The target was the Pre (Mob) type recombination enzyme from Rhodobacterales, possibly a single domain of it.

Target sequence: MAASEYPVVLRFEGMNPDQIGRYEVHRLRKGGDLGHIDPNKPKPRRLIGSETWAQEALAEINLMKTQNFAYELADLDRRNRRKDIAKRVVEGPRDPWRASKHGPLREVILTANKEWFEKTASSDVLFDTQREDDFERTAVEWLRENFGDDVIHARADLDEQTYHIHAVIMPRATVERYGKTCAILQPSAHPLIQNYEDAQDSVGAKFASLVSTPFEFSPIVPK

Starting minibinder sequence: MTVDEEIEKALKEAKESDELGIEEPGSFKFNLFGSYFLIKGNYESFVKYASSPNSGVDPEYAEEIIRKYEEALKILEPVVKKRLLRLILKEDL

The predicted pose of the binder on its target:
């Protein structure tokens, strides 16, 4: 790793679909504990995904599991397993992921050392967001390059103690089952989710030129 | 798909199932069960999401969507139960 005085921090957290509502309430700065929010700073800014991303994600997940269910019933019918069809209809569709304590979704948090964001380019500028803007652009590029359309939401949290980029990954995959290609969620199929050290190295490489010069402040010197 | 389009598809499948009485595997489309559970799942997810006092969803919009789903489910449930009963009776024979 290059000698960086302000390393970029990457964290993955597991998320179940039933947690999306609480996540969205916090994003909207409603309900709950707002004591950590600084009302004098700009509100969070959405970077990726639609205003209705949470409802859309839940609907997509419901489509996955019900389409897989229809394939399952058709497969049981081909095998003359009619008692099993009736049983499965009573039970209903299964979640399109393997049960785990972490869930099928991933929250991504990207930030850097607080002091890096607080430095300014010149004493002539009272408030300078250049480093936040540069970090934001680079984070969005990294997310899109590595996760593509699986990034269903991303935002910049500007009104907390430390600048953060938050994102939600829906790790789409497919499996051959019931004689069909079934859509599922499989976080372990993604190499950066599977290997945290590789993910940190990837982030470090992407951000290297941005966060590697903490002492050198290029002064704006008018002529 | 829109809520209206999802509901229209499910109701069409239910009408075809009920009116024709066809129960052959090739004509008994398991899509009816898939569509029913999609409507039910989307209804349940929307109720949970929209019922939060802090959801940000316009209450009149939420009420309209909930009404549409509930009306659709009222029609779908008896047809789905009828189809399931027929499956059970065939396995008893």
């Amino acid at each position: 790793m290059a000698a960086s005085e302000y390393p970029v921090v990457l964290r993955f957290e597991g998320m179940n679909p039933d947690q999306i509502g609480r996540y969205e309430v916090h994003r909207l700065r409603k309900g709950g504990d707002l004591g950590h929010i600084d009302p004098n700073k700009p509100k969070p800014r959405r970077l990726i995904g639609s205003e209705t991303w949470a409802q859309e994600a839940l609907a997509e997940i419901n489509l996955m599991k019900t389409q897989n269910f229809a394939y399952e019933l058709a497969d049981l019918d081909r095998r003359n397993r009619r008692k099993d069809i009736a049983k499965r209809v009573v039970e209903g569709p299964r979640d399109p992921w393997r049960a785990s304590k972490h869930g099928p979704l991933r929250e991504v948090i990207l930030t850097a050392n607080k002091e890096w964001f607080e430095k300014t380019a010149s004493s002539d500028v009272l408030f300078d967001t250049q480093r936040e803007d540069d970090f934001e652009r680079t984070a969005v590029e990294w997310l899109r390059e590595n996760f593509g359309d699986d990034v269903i939401h991303a935002r910049a949290d500007l009104d907390e103690q430390t600048y953060h980029i938050h994102a939600v990954i829906m790790p789409r995959a497919t499996v051959e089952r019931y004689g069909k290609t079934c859509a599922i969620l499989q976080p372990s199929a993604h190499p950066l989710i599977q290997n945290y050290e590789d993910a940190q190295d990837s982030v470090g490489a992407k951000f290297a030129s941005l966060v590697s010069t903490p002492f050198e402040f290029s002064p704006i010197v008018p002529k | 798909m829109t809520v209206d389009e999802e509901i229209e598809k499910a109701l069409k499948e239910a009408k075809e199932s009920d009116e024709l009485g066809i129960e052959e595997p090739g004509s008994f489309k398991f899509n009816l069960f898939g569509s029913y559970f999609l409507i039910k799942g989307n209804y349940e997810s929307f109720v949970k999401y929209a019922s939060s006092p802090n959801s940000g969803v316009d209450p009149e919009y939420a009420e309209e969507i909930i009404r549409k789903y509930e009306e659709a489910l009222k029609i779908l449930e008896p047809v789905v139960k009828k189809r399931l009963l027929r499956l059970i009776l065939k396995e008893d024979l």

Every structure here, and every gain, loss or tie in binding, was computed rather than measured.

Owing to P25Q/F37L/Y49K, the complex was predicted to weaken sharply, and no reliable binding arrangement emerged. The binder's Phe37 had rested against target Phe69, Val89, Gly92 and Pro93, whereas its Pro25 and Tyr49 had only grazed the target. Losing the flat ring at 37 was therefore a plausible cause, though the mutations were not separated. The starting design remained the running best.

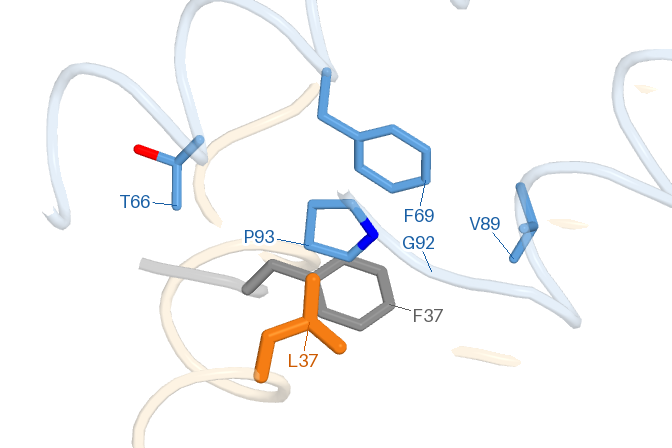
F37L is shown near target Phe69, Val89, Gly92 and Pro93, with the old side chain gray, the new one orange and the target's residues blue. Here and below, any dashes link polar atoms that lie close in one sampled model; only those that persist from model to model count as bonds in the text.

S52D/N54G came out as probably tighter than the running best. In a binder loop, Ser52 had made no lasting contact, but Asp52 lay against target Val25 and formed a salt bridge with target Arg29. Gly54 gave up the asparagine's contact with target Lys30. The charge pairing may have helped, as may glycine's backbone freedom. Both mutations were carried forward.

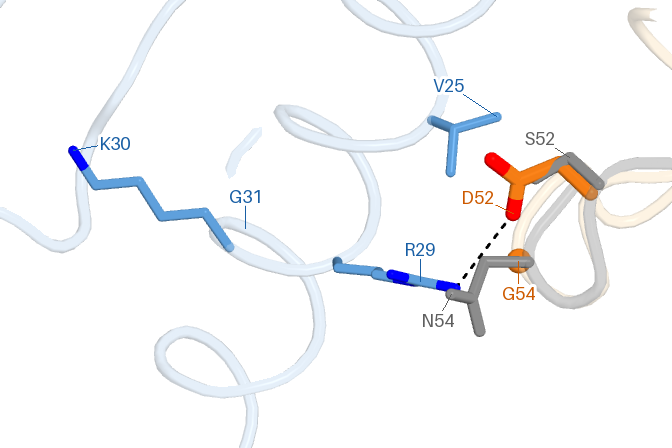
N54G and S52D are shown with target Val25, Arg29, Lys30 and Gly31.

Variant E6V/F30I/D52N showed no real change in predicted affinity and was set aside. Binder position 6 lay away from the interface. Ile30, on the second helix, kept target Leu73, Ala74 and Asp77 but lost Ile85. Neutral Asn52 gave up the salt bridge and moved to target Gly21, so either that bridge was dispensable or other changes made up for it.

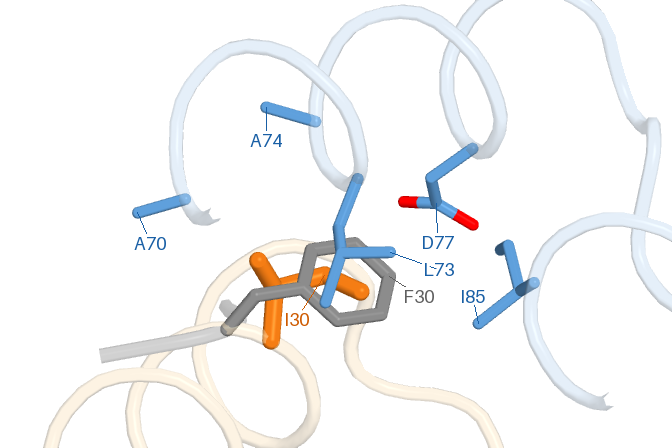
F30I is shown with target Ala70, Leu73, Ala74, Asp77 and Ile85.

With K48S/Y49F/I88L, the modelled complex held about as before, and the running best stood. The binder's Phe49 kept the tyrosine's contacts with target Gly21 and Gln55 and added Glu24, suggesting that the hydroxyl mattered little. Ser48 lost only a faint contact with target Asp18, and Leu88 met target Ala86 as isoleucine had.

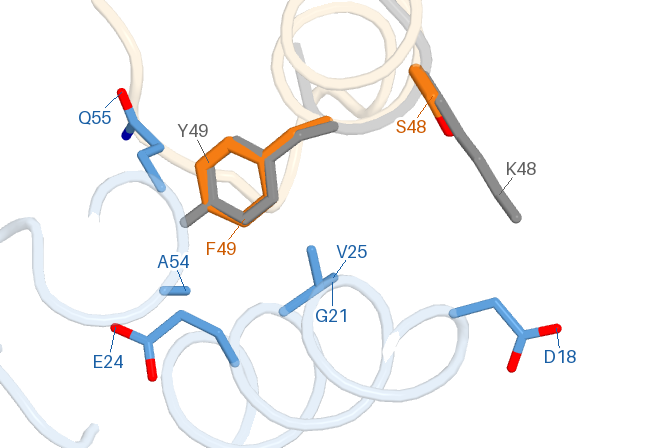
Y49F and K48S are shown with target Asp18, Gly21, Glu24 and Gln55.

F30W/N42Y/I88V was probably far looser than the running best, yielding no dependable model of the complex, and was dropped. The binder's Phe30 had sat against the target helix bearing Leu73, while its Asn42 had touched target Ala59 and hydrogen-bonded to Asn62. A larger ring at either site could have crowded the interface, but without a structure that remained a guess.

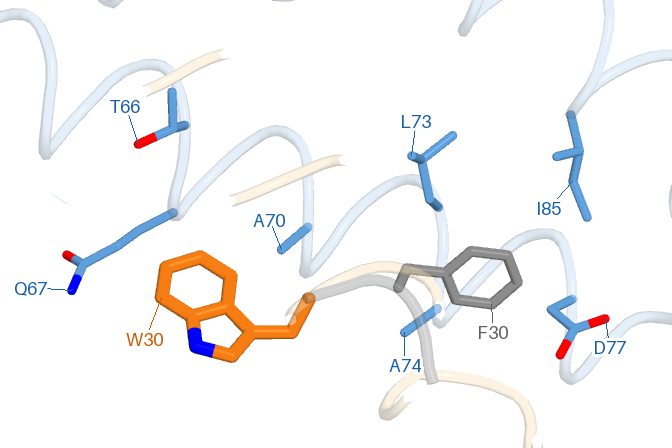
F30W is shown near target Ala70, Leu73, Ala74, Asp77 and Ile85.

Variant F30I/G41A/I88E brought a gain in predicted affinity and became the running best. The binder's Ile30 covered the same target residues as phenylalanine had: Leu73, Ala74, Asp77 and Ile85. Ala41 kept the backbone hydrogen bond to target Asn62 and added side-chain packing there, while Glu88 only brushed target Ala86. Alanine also favors helices more than glycine does, making G41A an attractive but unproven explanation.

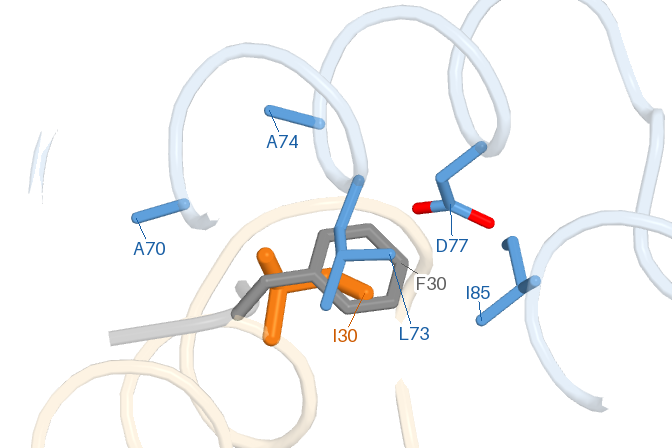
F30I is shown with target Leu73, Ala74, Asp77 and Ile85.

After P25A/K29L/F46Q, the complex was expected to be about as stable as before, so nothing was kept. Leu29 removed a binder lysine that had sat near the like charge of target Arg82, but made no lasting contact itself. Ala25 drew away from the target, and Gln46 skimmed target Gln55 just as phenylalanine had. All three sites appeared peripheral in this model.

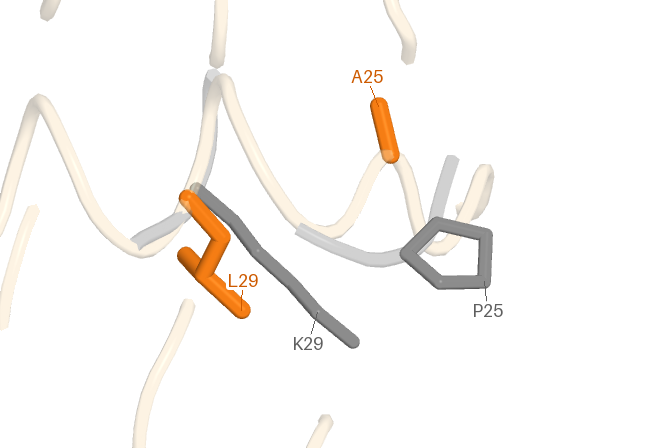
P25A and K29L are shown with the old binder laid onto the new pose, and no target residue is close enough to be drawn.

K48N/L84V was probably indistinguishable from the running best and was not adopted. The binder's Asn48 hydrogen-bonded to the backbone of target Asp18. On the third helix, the shorter Val84 still met target Ala86 and Val89 but no longer reached Val90. These small changes may have cancelled, or each may have mattered little.

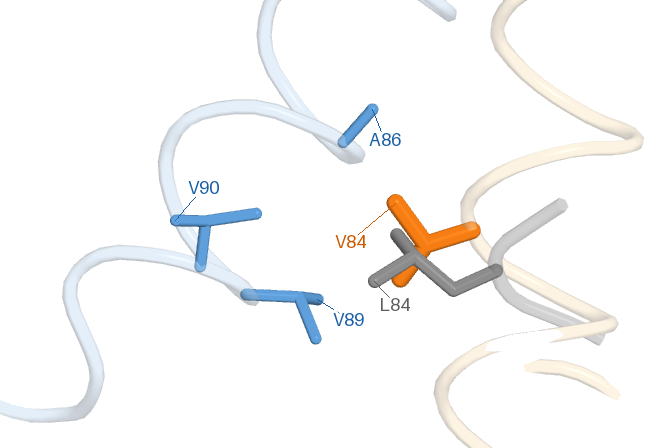
L84V is shown with target Ala86, Val89 and Val90.

Variant G26I/F37M/L38E lost predicted affinity and was discarded. The binder shifted, and its Ile26 leaned on target Asp77 and Arg82 in place of glycine's backbone hydrogen bond to Asp77. Met37 touched target Thr66 and Pro93 but lost Phe69, Val89 and Gly92. Glu38 kept only Thr66 from the leucine's patch of target Asn62, Leu63 and Thr66. A charge probably suited that partly nonpolar patch poorly, though any of the mutations could have contributed.

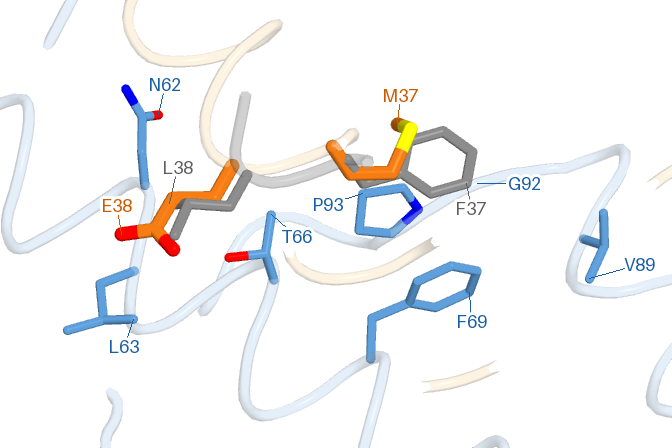
F37M and L38E are shown with target Asn62, Leu63, Thr66, Phe69, Val89 and Pro93.

Owing to P25N/F33L/A41G, the modelled complex weakened, leaving the running best unchanged. The binder's Phe33 had spanned target Leu73 and Val89, but Leu33 reached only Val89. Gly41 kept its backbone hydrogen bond to target Asn62 while losing the methyl group's contact, and Asn25 stayed at the margin. Thinner packing at 33 and 41 was a reasonable reading.

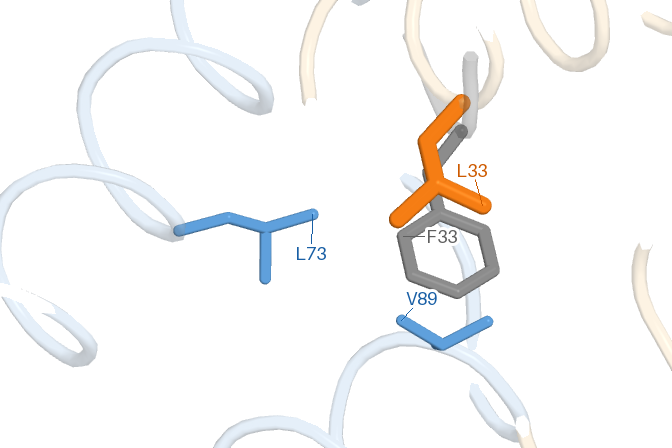
F33L is shown with target Leu73 and Val89.

L38S/D52L/G54I was probably much looser than the running best and was rejected. The binder's small, polar Ser38 touched only target Thr66, and its Ala41 lost packing against target Asn62. In the loop, Leu52 traded target Val25 and the Arg29 salt bridge for Gly21, while Ile54 met Val25 and Lys30. Since D52N had lost the bridge without an overall penalty, the reduced coverage at 38 or the bulkier loop seemed likelier causes.

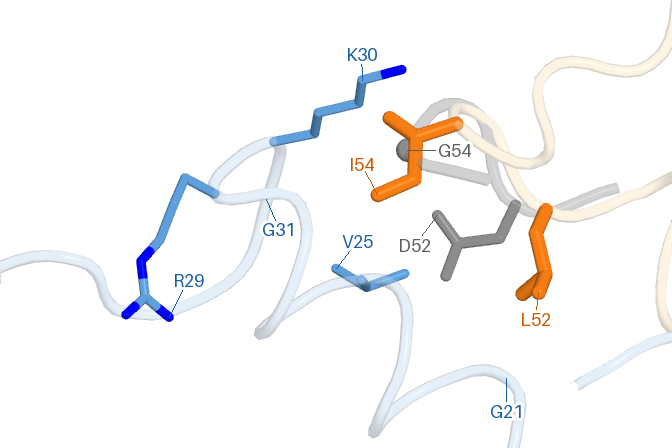
G54I and D52L are shown with target Gly21, Val25, Arg29 and Lys30.

Variant K29F/V57T/E91L left predicted affinity essentially unchanged and was not retained. The binder shifted so that its Phe29 covered target Leu73, Ala74, Asp77 and Ile85, while its Ile30 lost Leu73 and Asp77. Leu91 reached target Ala86 and Val89, and Thr57 made no lasting contact. The new ring seemed largely to take over surface that a neighbor had already covered.

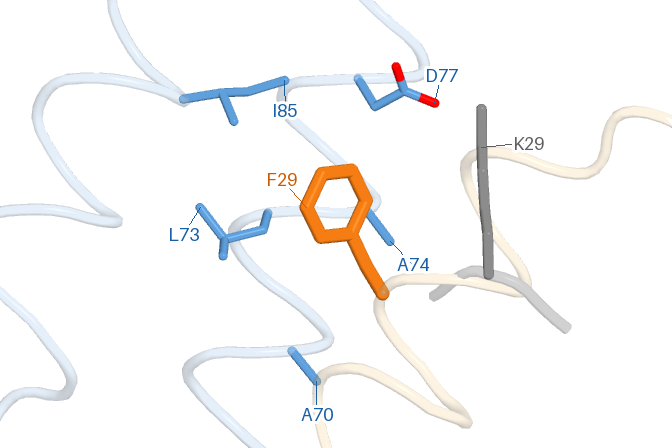
K29F is shown with target Leu73, Ala74, Asp77 and Ile85, with the old binder laid onto the new pose.

With G34V/F37H, the complex was predicted to hold as before, and the running best stayed. The binder's His37 preserved the contacts with target Phe69, Gly92 and Pro93 and hydrogen-bonded to the backbone of Val89. Unlike leucine or methionine, histidine retained a flat ring, which may explain why it was tolerated. Val34 settled against target Thr66 and Ala70, although the neighboring binder Phe33 lost target Leu73.

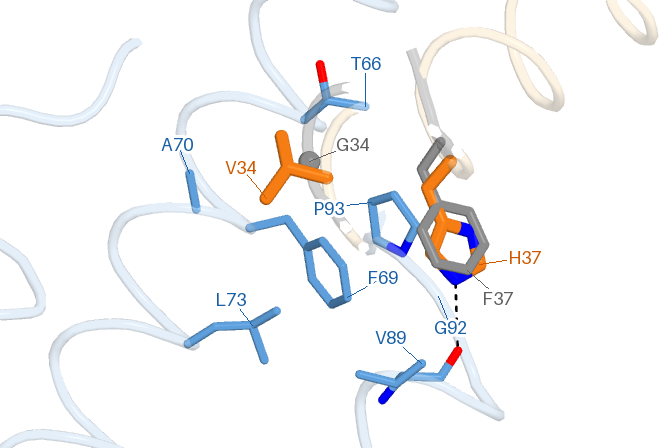
F37H and G34V are shown with target Thr66, Phe69, Ala70, Val89, Gly92 and Pro93.

F37V/L87G was probably far looser than the running best and went no further. The binder moved, and its Val37 touched target Thr66 and Pro93 without reaching Phe69, Val89 or Gly92, much as methionine had. Gly87 removed light contacts with target Arg82, Ile85 and Ala86 and may have destabilized the binder's third helix. The result again fitted a preference for a ring at 37.

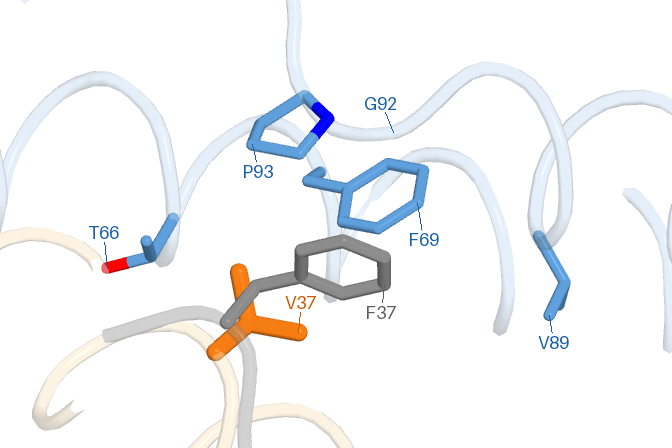
F37V is shown with target Thr66, Phe69, Val89, Gly92 and Pro93.

Variant F33W/L38F/E88D showed a loss in predicted affinity and was dropped. The binder's Trp33 still met target Leu73 and Val89, and its Phe38 still met Asn62, Leu63 and Thr66. Asp88 lost only a slight contact with target Ala86. These contacts did not explain the loss, though the larger side chains may have fitted less comfortably.

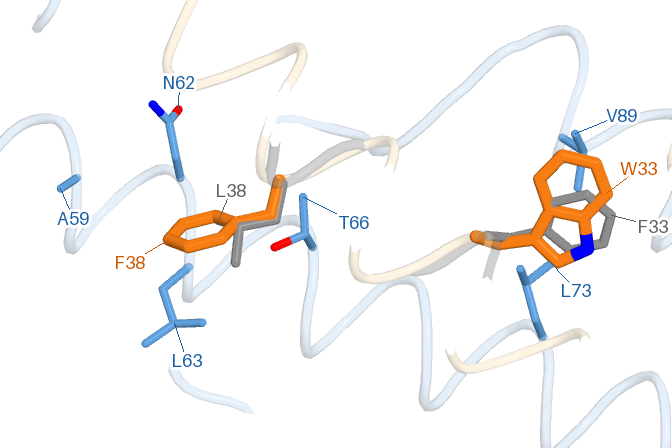
L38F and F33W are shown with target Asn62, Leu63, Thr66, Leu73 and Val89.

Following L38M/S55W/E91K, the modelled complex weakened greatly, and the running best was kept. The binder's Met38 held target Leu63 and Thr66 but lost Asn62, while Lys91 stayed clear of the target. Trp55 spread across target Ile20, Gly21, Glu24 and Ala54, but the binder shifted and its Tyr49 lost Gly21. The tryptophan may have gained its contacts at the expense of the overall fit.

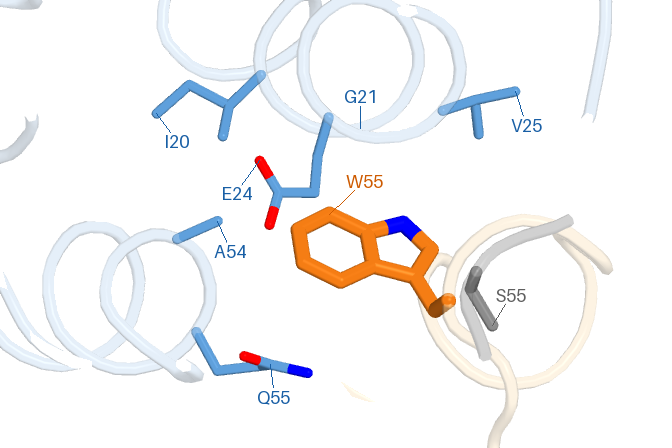
S55W is shown with target Ile20, Gly21, Glu24 and Ala54.

P25Y/L87Q was probably looser than the running best and was set aside. The binder's Tyr25 only skimmed target Asp77 and Arg82, as proline had. Gln87 lay against target Arg82 and Ala86 and hydrogen-bonded to the Arg82 backbone. The contacts offered no clear reason for the decline, a reminder that an added hydrogen bond need not mean a better design.

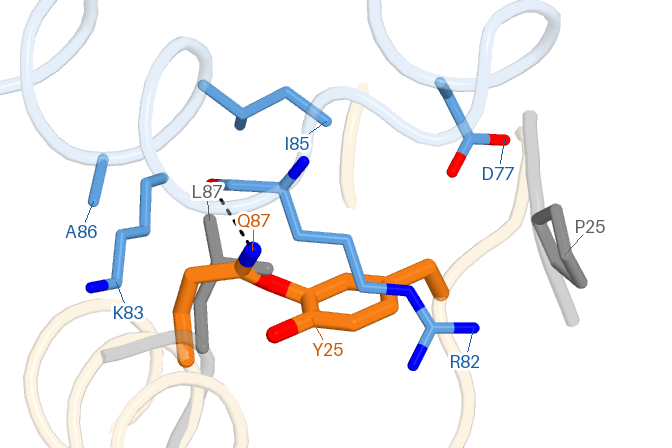
L87Q and P25Y are shown with target Asp77, Arg82, Ile85 and Ala86.

Variant G26S/F37H/L84V gave a gain in predicted affinity and became the running best. The binder's Ser26 hydrogen-bonded to target Asp77, a job previously done by the glycine backbone. His37 again combined ring packing with a hydrogen bond to the target Val89 backbone, and Val84 kept target Ala86 and Val89. Elsewhere, the binder's Tyr49 gained target Ile20 and Leu58. F37H and L84V had each appeared in neutral variants, so the benefit may have come from Ser26 or from the combination.

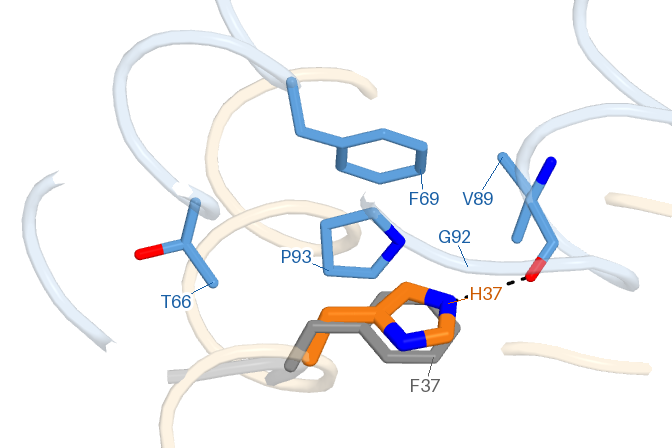
F37H is shown with target Thr66, Phe69, Val89, Gly92 and Pro93.

That variant was the best overall. It carried G26S/F30I/F37H/G41A/S52D/N54G/L84V/I88E, had a confidently modelled interface and was predicted to bind far better than the starting design.

Final sequence: MTVDEEIEKALKEAKESDELGIEEPSSFKINLFGSYHLIKANYESFVKYASDPGSGVDPEYAEEIIRKYEEALKILEPVVKKRVLRLELKEDL

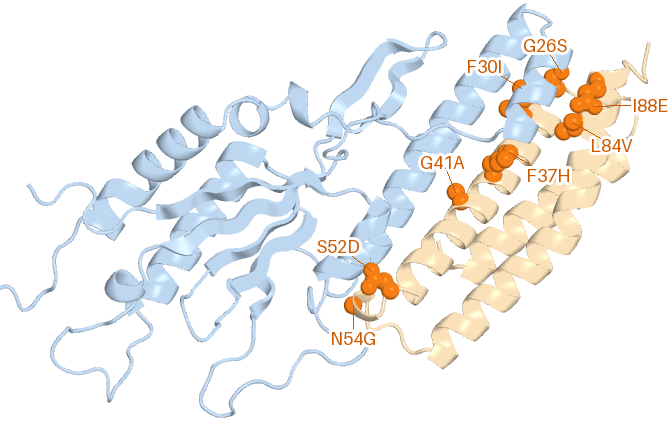
The whole final complex is shown with the target pale blue, the binder pale orange and the side chains that differ from the start as orange spheres.

Taken together, the predictions favored a binder whose second helix carried the interface with closely fitted side chains. They favored isoleucine or phenylalanine at binder position 30 against target Leu73 and Ala74, and phenylalanine at 33 across target Leu73 and Val89. Position 37 suited a flat ring, histidine or phenylalanine, beside target Phe69, Gly92 and Pro93. Position 38 suited leucine against target Asn62, Leu63 and Thr66, and every variant that replaced it fared worse. The binder's Ala41, Asn42 and Ser45 supplied hydrogen bonds around target Asn62.

At the edges, the favored design had a small hydrogen-bond donor at 26 for target Asp77, an aromatic ring at 49 near target Gly21 and Gln55, and aliphatic side chains at 84 and 87 by target Ala86. Its loop carried Asp52 and Gly54, although in the final model Asp52 hydrogen-bonded to the backbone of target Arg22 instead of pairing with Arg29.

The predictions argued against aliphatic side chains at 37, tryptophan at 30, 33 or 55, a large ring at 42, bulky hydrophobic residues at 52 and 54, and glycine or glutamine at 87. Because mutations always came in groups, the repeated patterns at 37 and 38 were the best-supported guides.